# Binder design review: bacterial 2-amino-4-hydroxy-6-hydroxymethyldihydropteridine diphosphokinase

Target, a bacterial 2-amino-4-hydroxy-6-hydroxymethyldihydropteridine diphosphokinase: MPREHTAFIALGTNLGDREANLQAARAALRQVVWLTGVSPIYETTPWGYTDQPPFLNQVVMGLTTLPPRDLLAFLKATERRLGRQPTFRYGPREIDLDLLFYDQAVITTPELTVPHPRLHERAFVLVPLNDLAPHWRHPLLGRTMAELLAQVSRGGVRRL

Starting binder: RKFTADELVEILAVLYKAYKRAEREFKRRYLPGASPEVKEAVRDAFRRIYFGVVEEIVEEWRQ

The two are predicted to dock like this:
Amino acid sequence: MPREHTAFIALGTNLGDREANLQAARAALRQVVWLTGVSPIYETTPWGYTDQPPFLNQVVMGLTTLPPRDLLAFLKATERRLGRQPTFRYGPREIDLDLLFYDQAVITTPELTVPHPRLHERAFVLVPLNDLAPHWRHPLLGRTMAELLAQVSRGGVRRL
Amino acid sequence: RKFTADELVEILAVLYKAYKRAEREFKRRYLPGASPEVKEAVRDAFRRIYFGVVEEIVEEWRQ
């Protein structure tokens, strides 16, 4: 029987038919992740560039048999298949897929950082994470998702 | 050289459709009127088989 690992994945999009992009991304993720949780969709105002369209953000969780690097490769290939990469940081994106957690693993390599290095600073990630797993503990910070969410401003994040 | 990451995504998309079709046909043909517990056990068996095959394909791609 294959070993199953818990993964949390963030989905983001601010280009094209945003809800359709999220739906296509979830459909692709089901190929390698048994989805056990799907958060509400949130609309967020981009903080870096004010003239960009608002993002739709969502987090999913589930069980995968893929090692972390293979899961990341699948996410990157899926991003290419469902859209094109932006030309600059914080630019519009058809779909962005980020690995947030993989079990309680701590991985720091040039290709992969888990837990995601900025998730604890981002309300648009922490709000949907709190919906799915408020008691999930960050393996480096020692705090739950609910505790981390309490430390950030929620301005600009609204449930769709 | 086996195949690219883009080809892997395509292969897994086809495999996933086949798996869901096979599970649906099995339940329709052999389990009409089966209890929820039996249906759940079959769902779990198909899931474990599918993800086991996914793991093997991804392992082959990695090499």

Every structure here, and every gain, loss or tie, is a computed estimate, not a laboratory measurement.

## Round 1: Leu12Ala + Arg48Lys + Glu55Ala

The starting design is the first parent. On its helix 1, Leu12 packs on the target's Phe74. On helix 2, Arg48 packs on the target's Met1 and Glu55 on its Thr65. These mutations shorten two side chains to alanine and exchange one positive residue for another.

The variant scores about level with the parent, which stays in place. Ala12 makes only light contact with Gln31, Val32 and Phe74, and Lys48 grazes Met1. Ala55 now packs on Pro2 as well as Thr65. Elsewhere, the binder's Ala5 gains packing on Ala73 and Leu8 on Phe74, while Trp61 loses Ala73. The small gains may offset the thinner contacts.

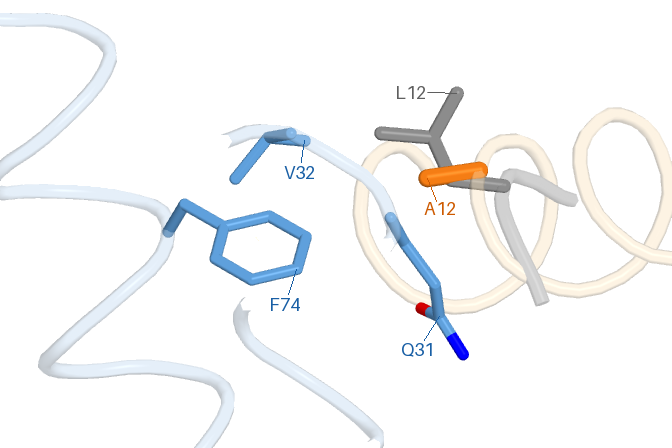
Leu12Ala on the binder, with the old side chain in gray, the new one in orange and target residues Gln31, Val32 and Phe74 in blue. Only one of the repeated predictions is pictured each time, with dashes for its possible hydrogen bonds; the text goes by what most predictions agree on, which may be fewer bonds.

## Round 2: Ala13His + Tyr16Asp + Tyr19Arg

All three positions are on helix 1. Tyr16 packs on the target's Arg30 and Gln31, Ala13 lightly touches Gln31, and Tyr19 has no steady target contact.

The variant is predicted to diminish binding severely, so the parent stays. The model offers no trustworthy placement, which leaves the new contacts unreadable. One likely factor is that aspartate lacks the aromatic ring Tyr16 uses for packing, even though its charge is opposite to that of Arg30.

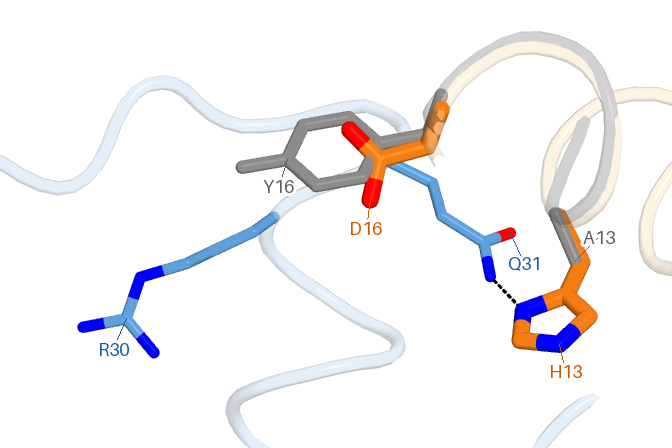
Tyr16Asp and Ala13His on the binder, shown with target residues Arg30 and Gln31.

## Round 3: Arg43His + Tyr50Asp + Phe51Leu

These mutations fall on helix 2. Arg43 packs on the target's Trp34. Tyr50 packs on Gln31 and its side chain hydrogen-bonds to that residue's backbone. Phe51 packs on Val32, Val33 and Trp34.

The variant scores far below the parent, which is kept. No reliable pose emerges to show what replaces the old contacts. Asp50 has no ring to pack on Gln31, a plausible contributor, but the three mutations cannot be separated.

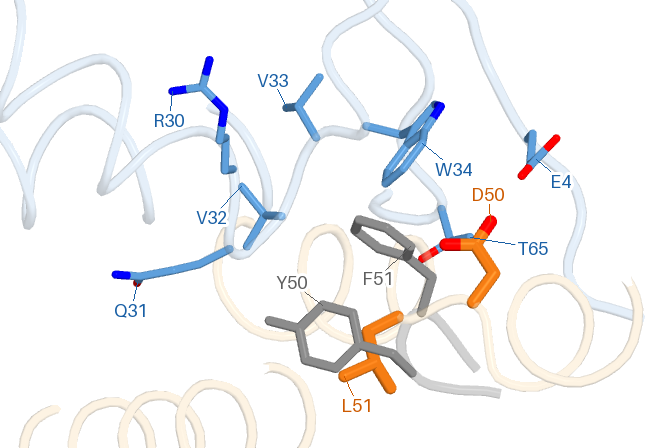
Phe51Leu and Tyr50Asp, with the variant laid onto the earlier design's pose, near target residues Gln31, Val32, Val33 and Trp34.

## Round 4: Arg1His + Arg43Gln + Glu55Asn

Arg1, in the loop at the start of the binder, has no steady target contact. On helix 2, Arg43 packs on the target's Trp34 and Glu55 on its Thr65. Two of the mutations replace charged side chains with neutral amides.

The set is predicted to boost binding, so His1, Gln43 and Asn55 all carry forward in a new parent. His1 still has no steady contact, Gln43 loses its hold on Trp34, and Asn55 packs on Pro2 instead of Thr65. A neutral side chain may suit the uncharged Pro2 and Thr65 better than glutamate does, but the round does not show which mutation matters.

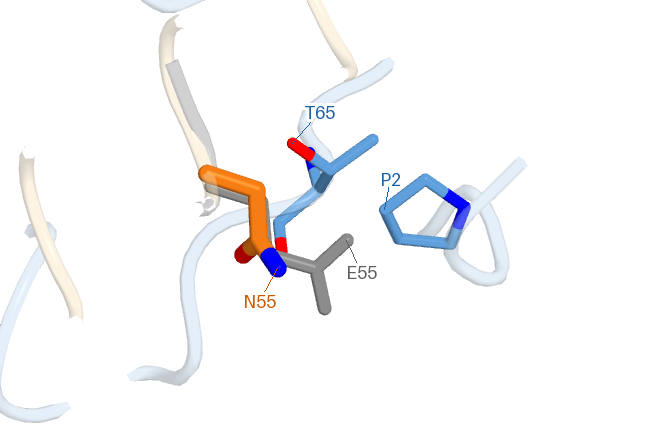
Glu55Asn on the binder, shown with target residues Pro2 and Thr65.

## Round 5: Tyr19Ser + Arg21Lys + Phe26Tyr

All three residues sit on helix 1 without steady target contact. The mutations shrink one aromatic, swap one positive side chain for another, and add a hydroxyl to a phenylalanine.

The variant scores below the parent, which remains unchanged. None of the new side chains gains a steady target contact either, so the interface does not explain the drop.

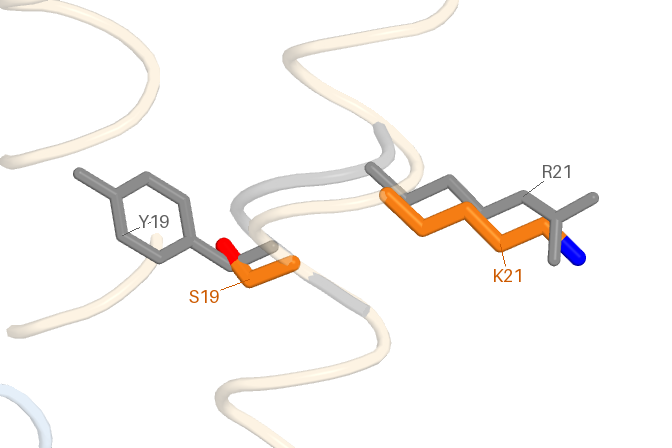
Tyr19Ser and Arg21Lys on the binder, with no target residue close enough to be drawn.

## Round 6: Glu10Lys + Leu12Gln + Tyr16Glu

This set returns to the target-facing side of helix 1. Glu10 packs on the target's Arg81 and forms a salt bridge with it, Leu12 packs on Phe74, and Tyr16 packs on Arg30 and Gln31.

Predicted binding falls far below the parent's, and the parent holds. The modelled pose is too uncertain to list new contacts. Lys10 would bring positive charge toward positive Arg81, which probably hurts, though the other two mutations may weigh just as much.

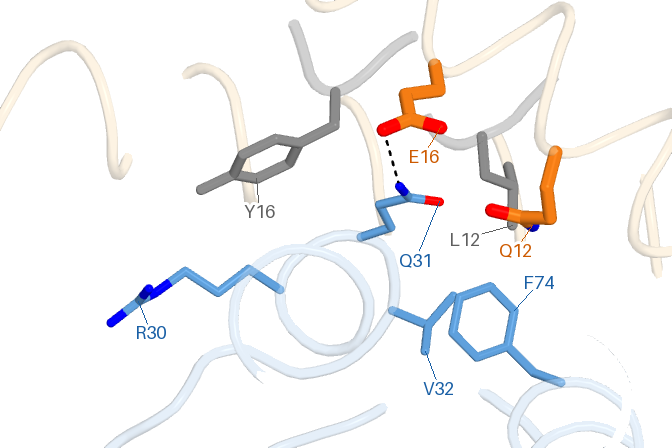
Leu12Gln and Tyr16Glu on the binder, shown with target residues Arg30, Gln31, Val32 and Phe74.

## Round 7: Ala13Val + Tyr16Leu + Arg48Phe

On helix 1, Ala13 lightly touches the target's Gln31 and Arg81, while Tyr16 packs on Arg30 and Gln31. On helix 2, Arg48 packs on Met1. All three replacements are hydrophobic.

The variant is predicted to diminish binding by a large margin, and the parent is retained. Its position on the target is not resolved with confidence. Leu16 keeps hydrophobic bulk but lacks tyrosine's ring, which may be part of the problem.

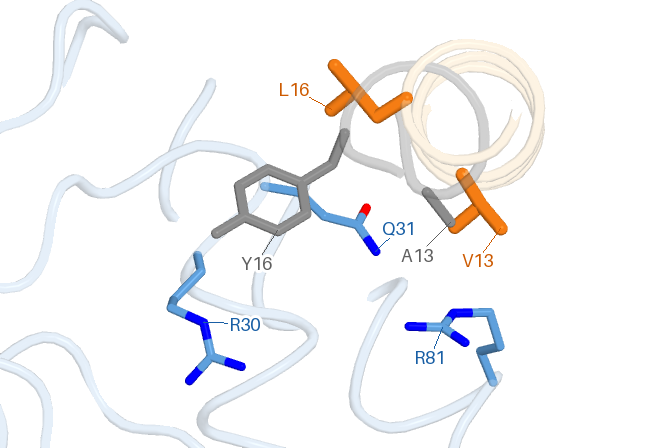
Tyr16Leu and Ala13Val on the binder, shown with target residues Arg30, Gln31 and Arg81.

## Round 8: Asp6Val + Arg47Gln + Arg48His

In this parent, Asp6 on helix 1 forms salt bridges with the target's Arg80 and Arg84. On helix 2, Arg47 forms a salt bridge with Glu4 and packs on Trp34, while Arg48 packs on Met1.

The variant scores far below the parent, which stays. Again, the model gives no dependable view of the new contacts. Neither Val6 nor Gln47 carries the charge needed for the old salt bridges, a likely but unisolated cause.

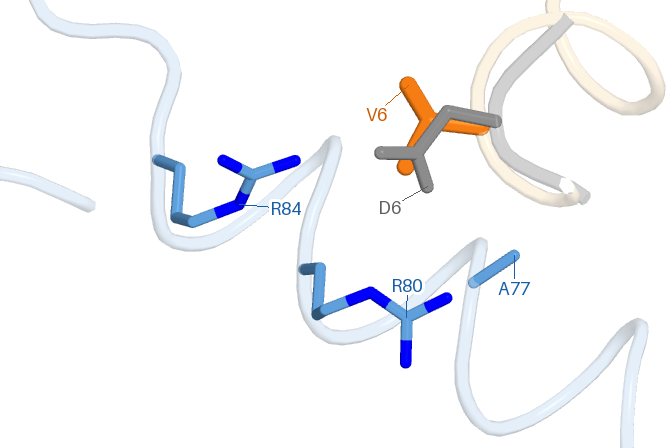
Asp6Val on the binder, shown with target residues Ala77, Arg80 and Arg84.

## Round 9: Glu7Arg + Tyr30His + Glu59Lys

Glu7 and Tyr30 are on helix 1 and Glu59 is on helix 2. None has a steady target contact. Two of the mutations turn a negative side chain positive.

The set is predicted to boost binding, and Arg7, His30 and Lys59 join the parent. None of the three reaches the target steadily. The one contact gained is by Gln43, carried from an earlier round, which now packs on Trp34. The contacts do not show how the new residues bring about the improvement.

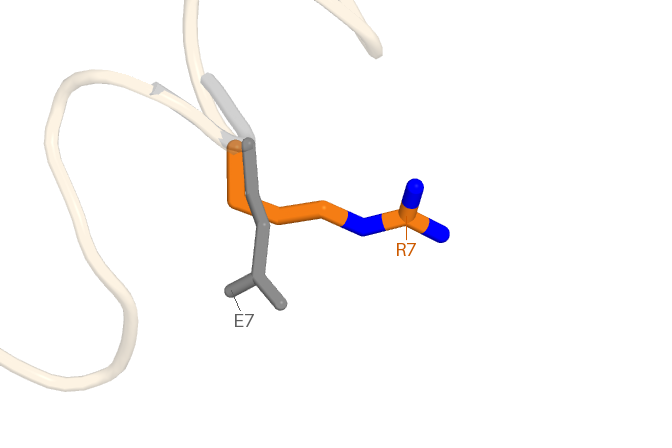
Glu7Arg on the binder, with no target residue close enough to be drawn.

## Round 10: Asp6Asn + Tyr16Trp + Tyr50Leu

In the updated parent, Asp6 forms a salt bridge with the target's Arg80 and Tyr16 packs on Arg30 and Gln31. Tyr50, on helix 2, packs on Gln31 and hydrogen-bonds to its backbone through the side chain.

The variant scores far below the parent, which is unchanged. No confident arrangement is available for comparison. Leu50 cannot make tyrosine's side-chain hydrogen bond, and Asn6 lacks aspartate's charge; either loss could contribute.

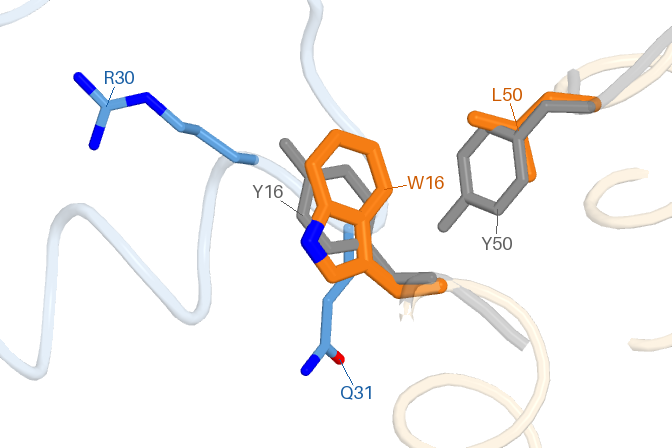
Tyr16Trp and Tyr50Leu on the binder, shown with target residues Arg30 and Gln31.

## Round 11: Leu12Ala + Ala13Lys + Phe51Trp

Leu12 packs on the target's Phe74 from helix 1, where Ala13 lightly touches Gln31. Phe51 on helix 2 packs on Val32, Val33 and Trp34. Its replacement is a larger aromatic.

The set is predicted to diminish binding greatly, so the parent stays. The model cannot place this variant securely. Tryptophan's extra size may fit poorly where Phe51 packs, but that remains a guess while three mutations change together.

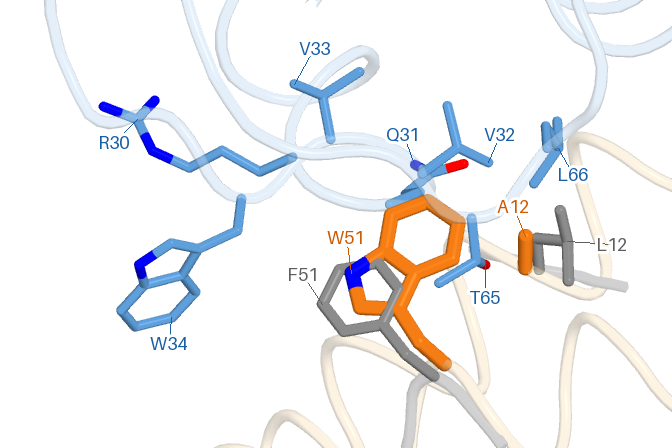
Phe51Trp and Leu12Ala, with the variant laid onto the earlier design's pose, near target residues Gln31, Val32, Val33 and Trp34.

## Round 12: Val9Ala + Leu12Ile + Tyr16Ile

These three helix 1 residues form a hydrophobic and aromatic stretch: Val9 packs on the target's Phe74 and Ala77, Leu12 on Phe74, and Tyr16 on Arg30 and Gln31.

The variant scores far below the parent, which is kept. This time the contacts are readable. Ala9 packs on Arg81 and makes a backbone hydrogen bond to Gln31, Ile12 packs on Gln31, and Ile16 has no steady contact. Leu8 gains Phe74, Asn55 gains Leu66, and Phe51 makes a backbone hydrogen bond to Thr65. In exchange, Asp6 loses its salt bridge with Arg80, Gln43 its packing on Trp34, and Tyr50 its packing on Gln31. The losses, including Tyr16's aromatic contact, probably outweigh the gains.

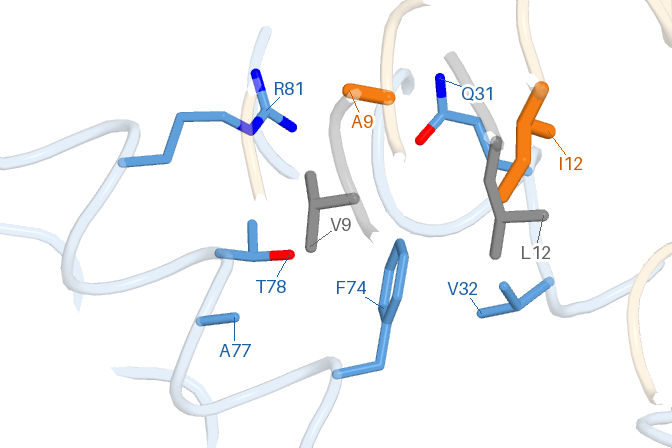
Val9Ala and Leu12Ile on the binder, shown with target residues Gln31, Phe74, Ala77 and Arg81.

## Round 13: Ala5Arg + Leu12Ile + Arg62Glu

On helix 1, Ala5 lightly touches the target's Ala73, Ala77 and Arg80, and Leu12 packs on Phe74. Near the end of helix 2, Arg62 forms a salt bridge with Asp70.

Predicted binding drops far below the parent's, and the parent remains. The new interface is not modelled with confidence. Glu62 would set negative charge against negative Asp70, a likely penalty, though Arg5 also introduces bulk and charge.

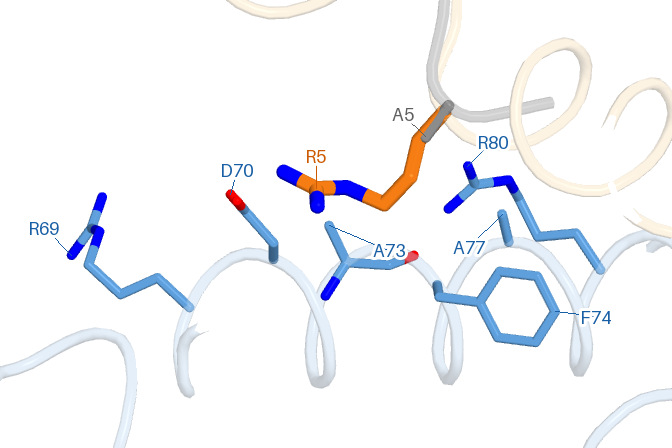
Ala5Arg, with the variant laid onto the earlier design's pose, near target residues Asp70, Ala73, Ala77 and Arg80.

## Round 14: Glu10Asp + Arg47Thr + Asn55His

In this parent, Glu10 on helix 1 only lightly touches the target's Arg81. On helix 2, Arg47 forms a salt bridge with Glu4 and packs on Trp34, while Asn55 packs on Pro2.

The variant scores below the parent, which stays. Asp10 gains a salt bridge with Arg81. His55 packs on Pro2 and Thr65, and its side chain hydrogen-bonds to Thr65's backbone. Phe51 adds a backbone hydrogen bond to Thr65, and Val9 trades Ala77 for Arg81. Thr47 keeps Trp34 but cannot pair with Glu4, and Gln43 loses Trp34. The missing salt bridge with Glu4 may help explain why the new polar contacts do not raise the prediction.

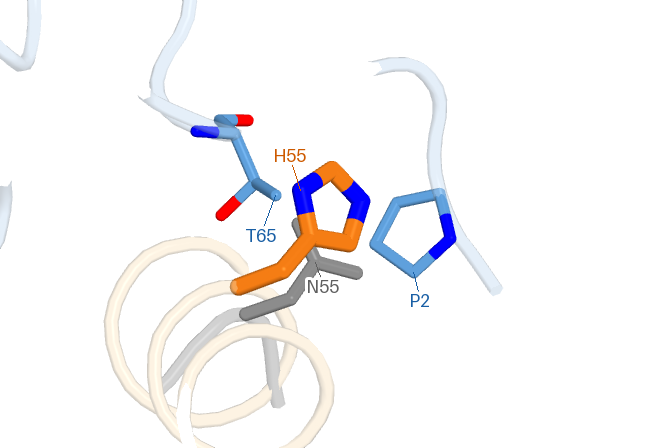
Asn55His on the binder, shown with target residues Pro2 and Thr65.

## Round 15: Val9Leu + Arg47Met + Trp61Lys

Val9 on helix 1 packs on the target's Phe74 and Ala77. On helix 2, Arg47 forms a salt bridge with Glu4 and packs on Trp34, while Trp61 packs on Asp70 and Ala73.

The variant is predicted to diminish binding strongly, leaving the parent in place. The pose is too doubtful to reveal new contacts. Met47 cannot form the salt bridge with Glu4, which may contribute alongside the changes at Val9 and Trp61.

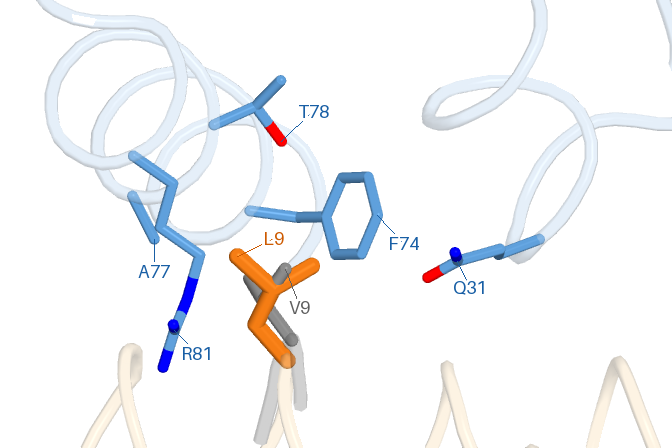
Val9Leu on the binder, shown with target residues Gln31, Phe74, Ala77 and Arg81.

## Round 16: Val9Ser + Ala13Ser + Arg62His

On helix 1, Val9 packs on the target's Phe74 and Ala77, and Ala13 lightly touches Gln31. On helix 2, Arg62 forms a salt bridge with Asp70.

The variant scores far below the parent, which is retained. Ser9 hydrogen-bonds to Arg81, Ser13 still only grazes Gln31, and His62 packs on and hydrogen-bonds to Asp70. Val58 loses its packing on Asp70. A small polar serine is probably a poor substitute for valine beside Phe74 and Ala77.

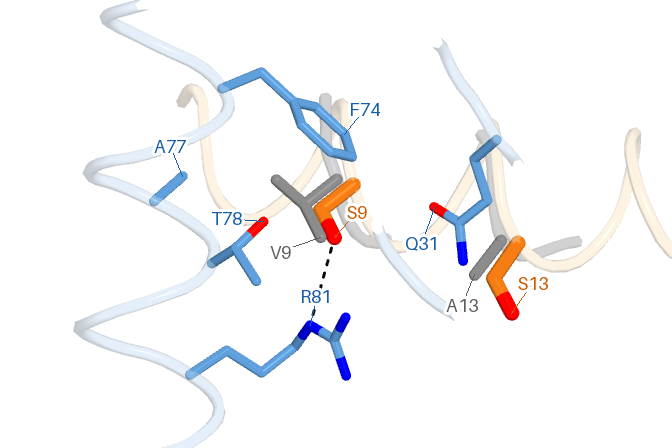
Val9Ser and Ala13Ser on the binder, shown with target residues Gln31, Phe74, Ala77 and Arg81.

## The best design

The parent from round 9 is the overall best. It combines Arg1His, Arg43Gln, Glu55Asn, Glu7Arg, Tyr30His and Glu59Lys, and is predicted to bind better than the starting design.

Best binder: HKFTADRLVEILAVLYKAYKRAEREFKRRHLPGASPEVKEAVQDAFRRIYFGVVNEIVKEWRQ

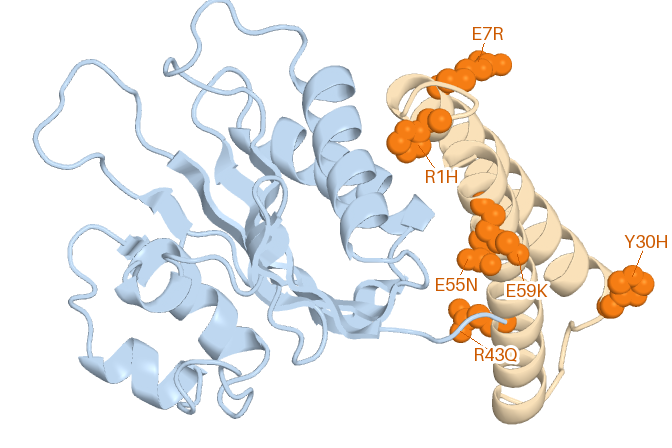
The whole complex, with the target in pale blue, the binder in pale orange and the side chains that differ from the start as orange spheres.

## What this target wants from a binder

The predictions favor keeping a hydrophobic and aromatic core with charged pairs around it. On helix 1, Val9 and Leu12 meet Phe74, and Tyr16 meets Arg30 and Gln31. Alanine, leucine and serine at position 9 all appear in sets that score far lower, as do five different replacements for Tyr16, including tryptophan. Position 12 is less clear: alanine appears once in a set that scores level and once in a poor one.

On helix 2, Tyr50 and Phe51 serve Gln31 and the Val32 to Trp34 stretch, while Trp61 covers Asp70 and Ala73. Keeping these aromatics is the cautious choice, since every set that alters them scores far lower.

Charge should complement the target: negative at Asp6 for Arg80, positive at Arg47 for Glu4 and at Arg62 for Asp70. Avoid neutralizing or reversing these. At position 48, facing Met1, lysine appears in a level set, while phenylalanine and histidine appear only in poor ones.

Positions 43 and 55 tolerate change better. Glutamine and asparagine there belong to the best design, although histidine at either position appears in a lower-scoring set. Residues away from the interface also matter to the prediction, for better in round 9 and for worse in round 5, for reasons the contacts do not show. Because every round changes three residues together, these remain preferences to test one mutation at a time.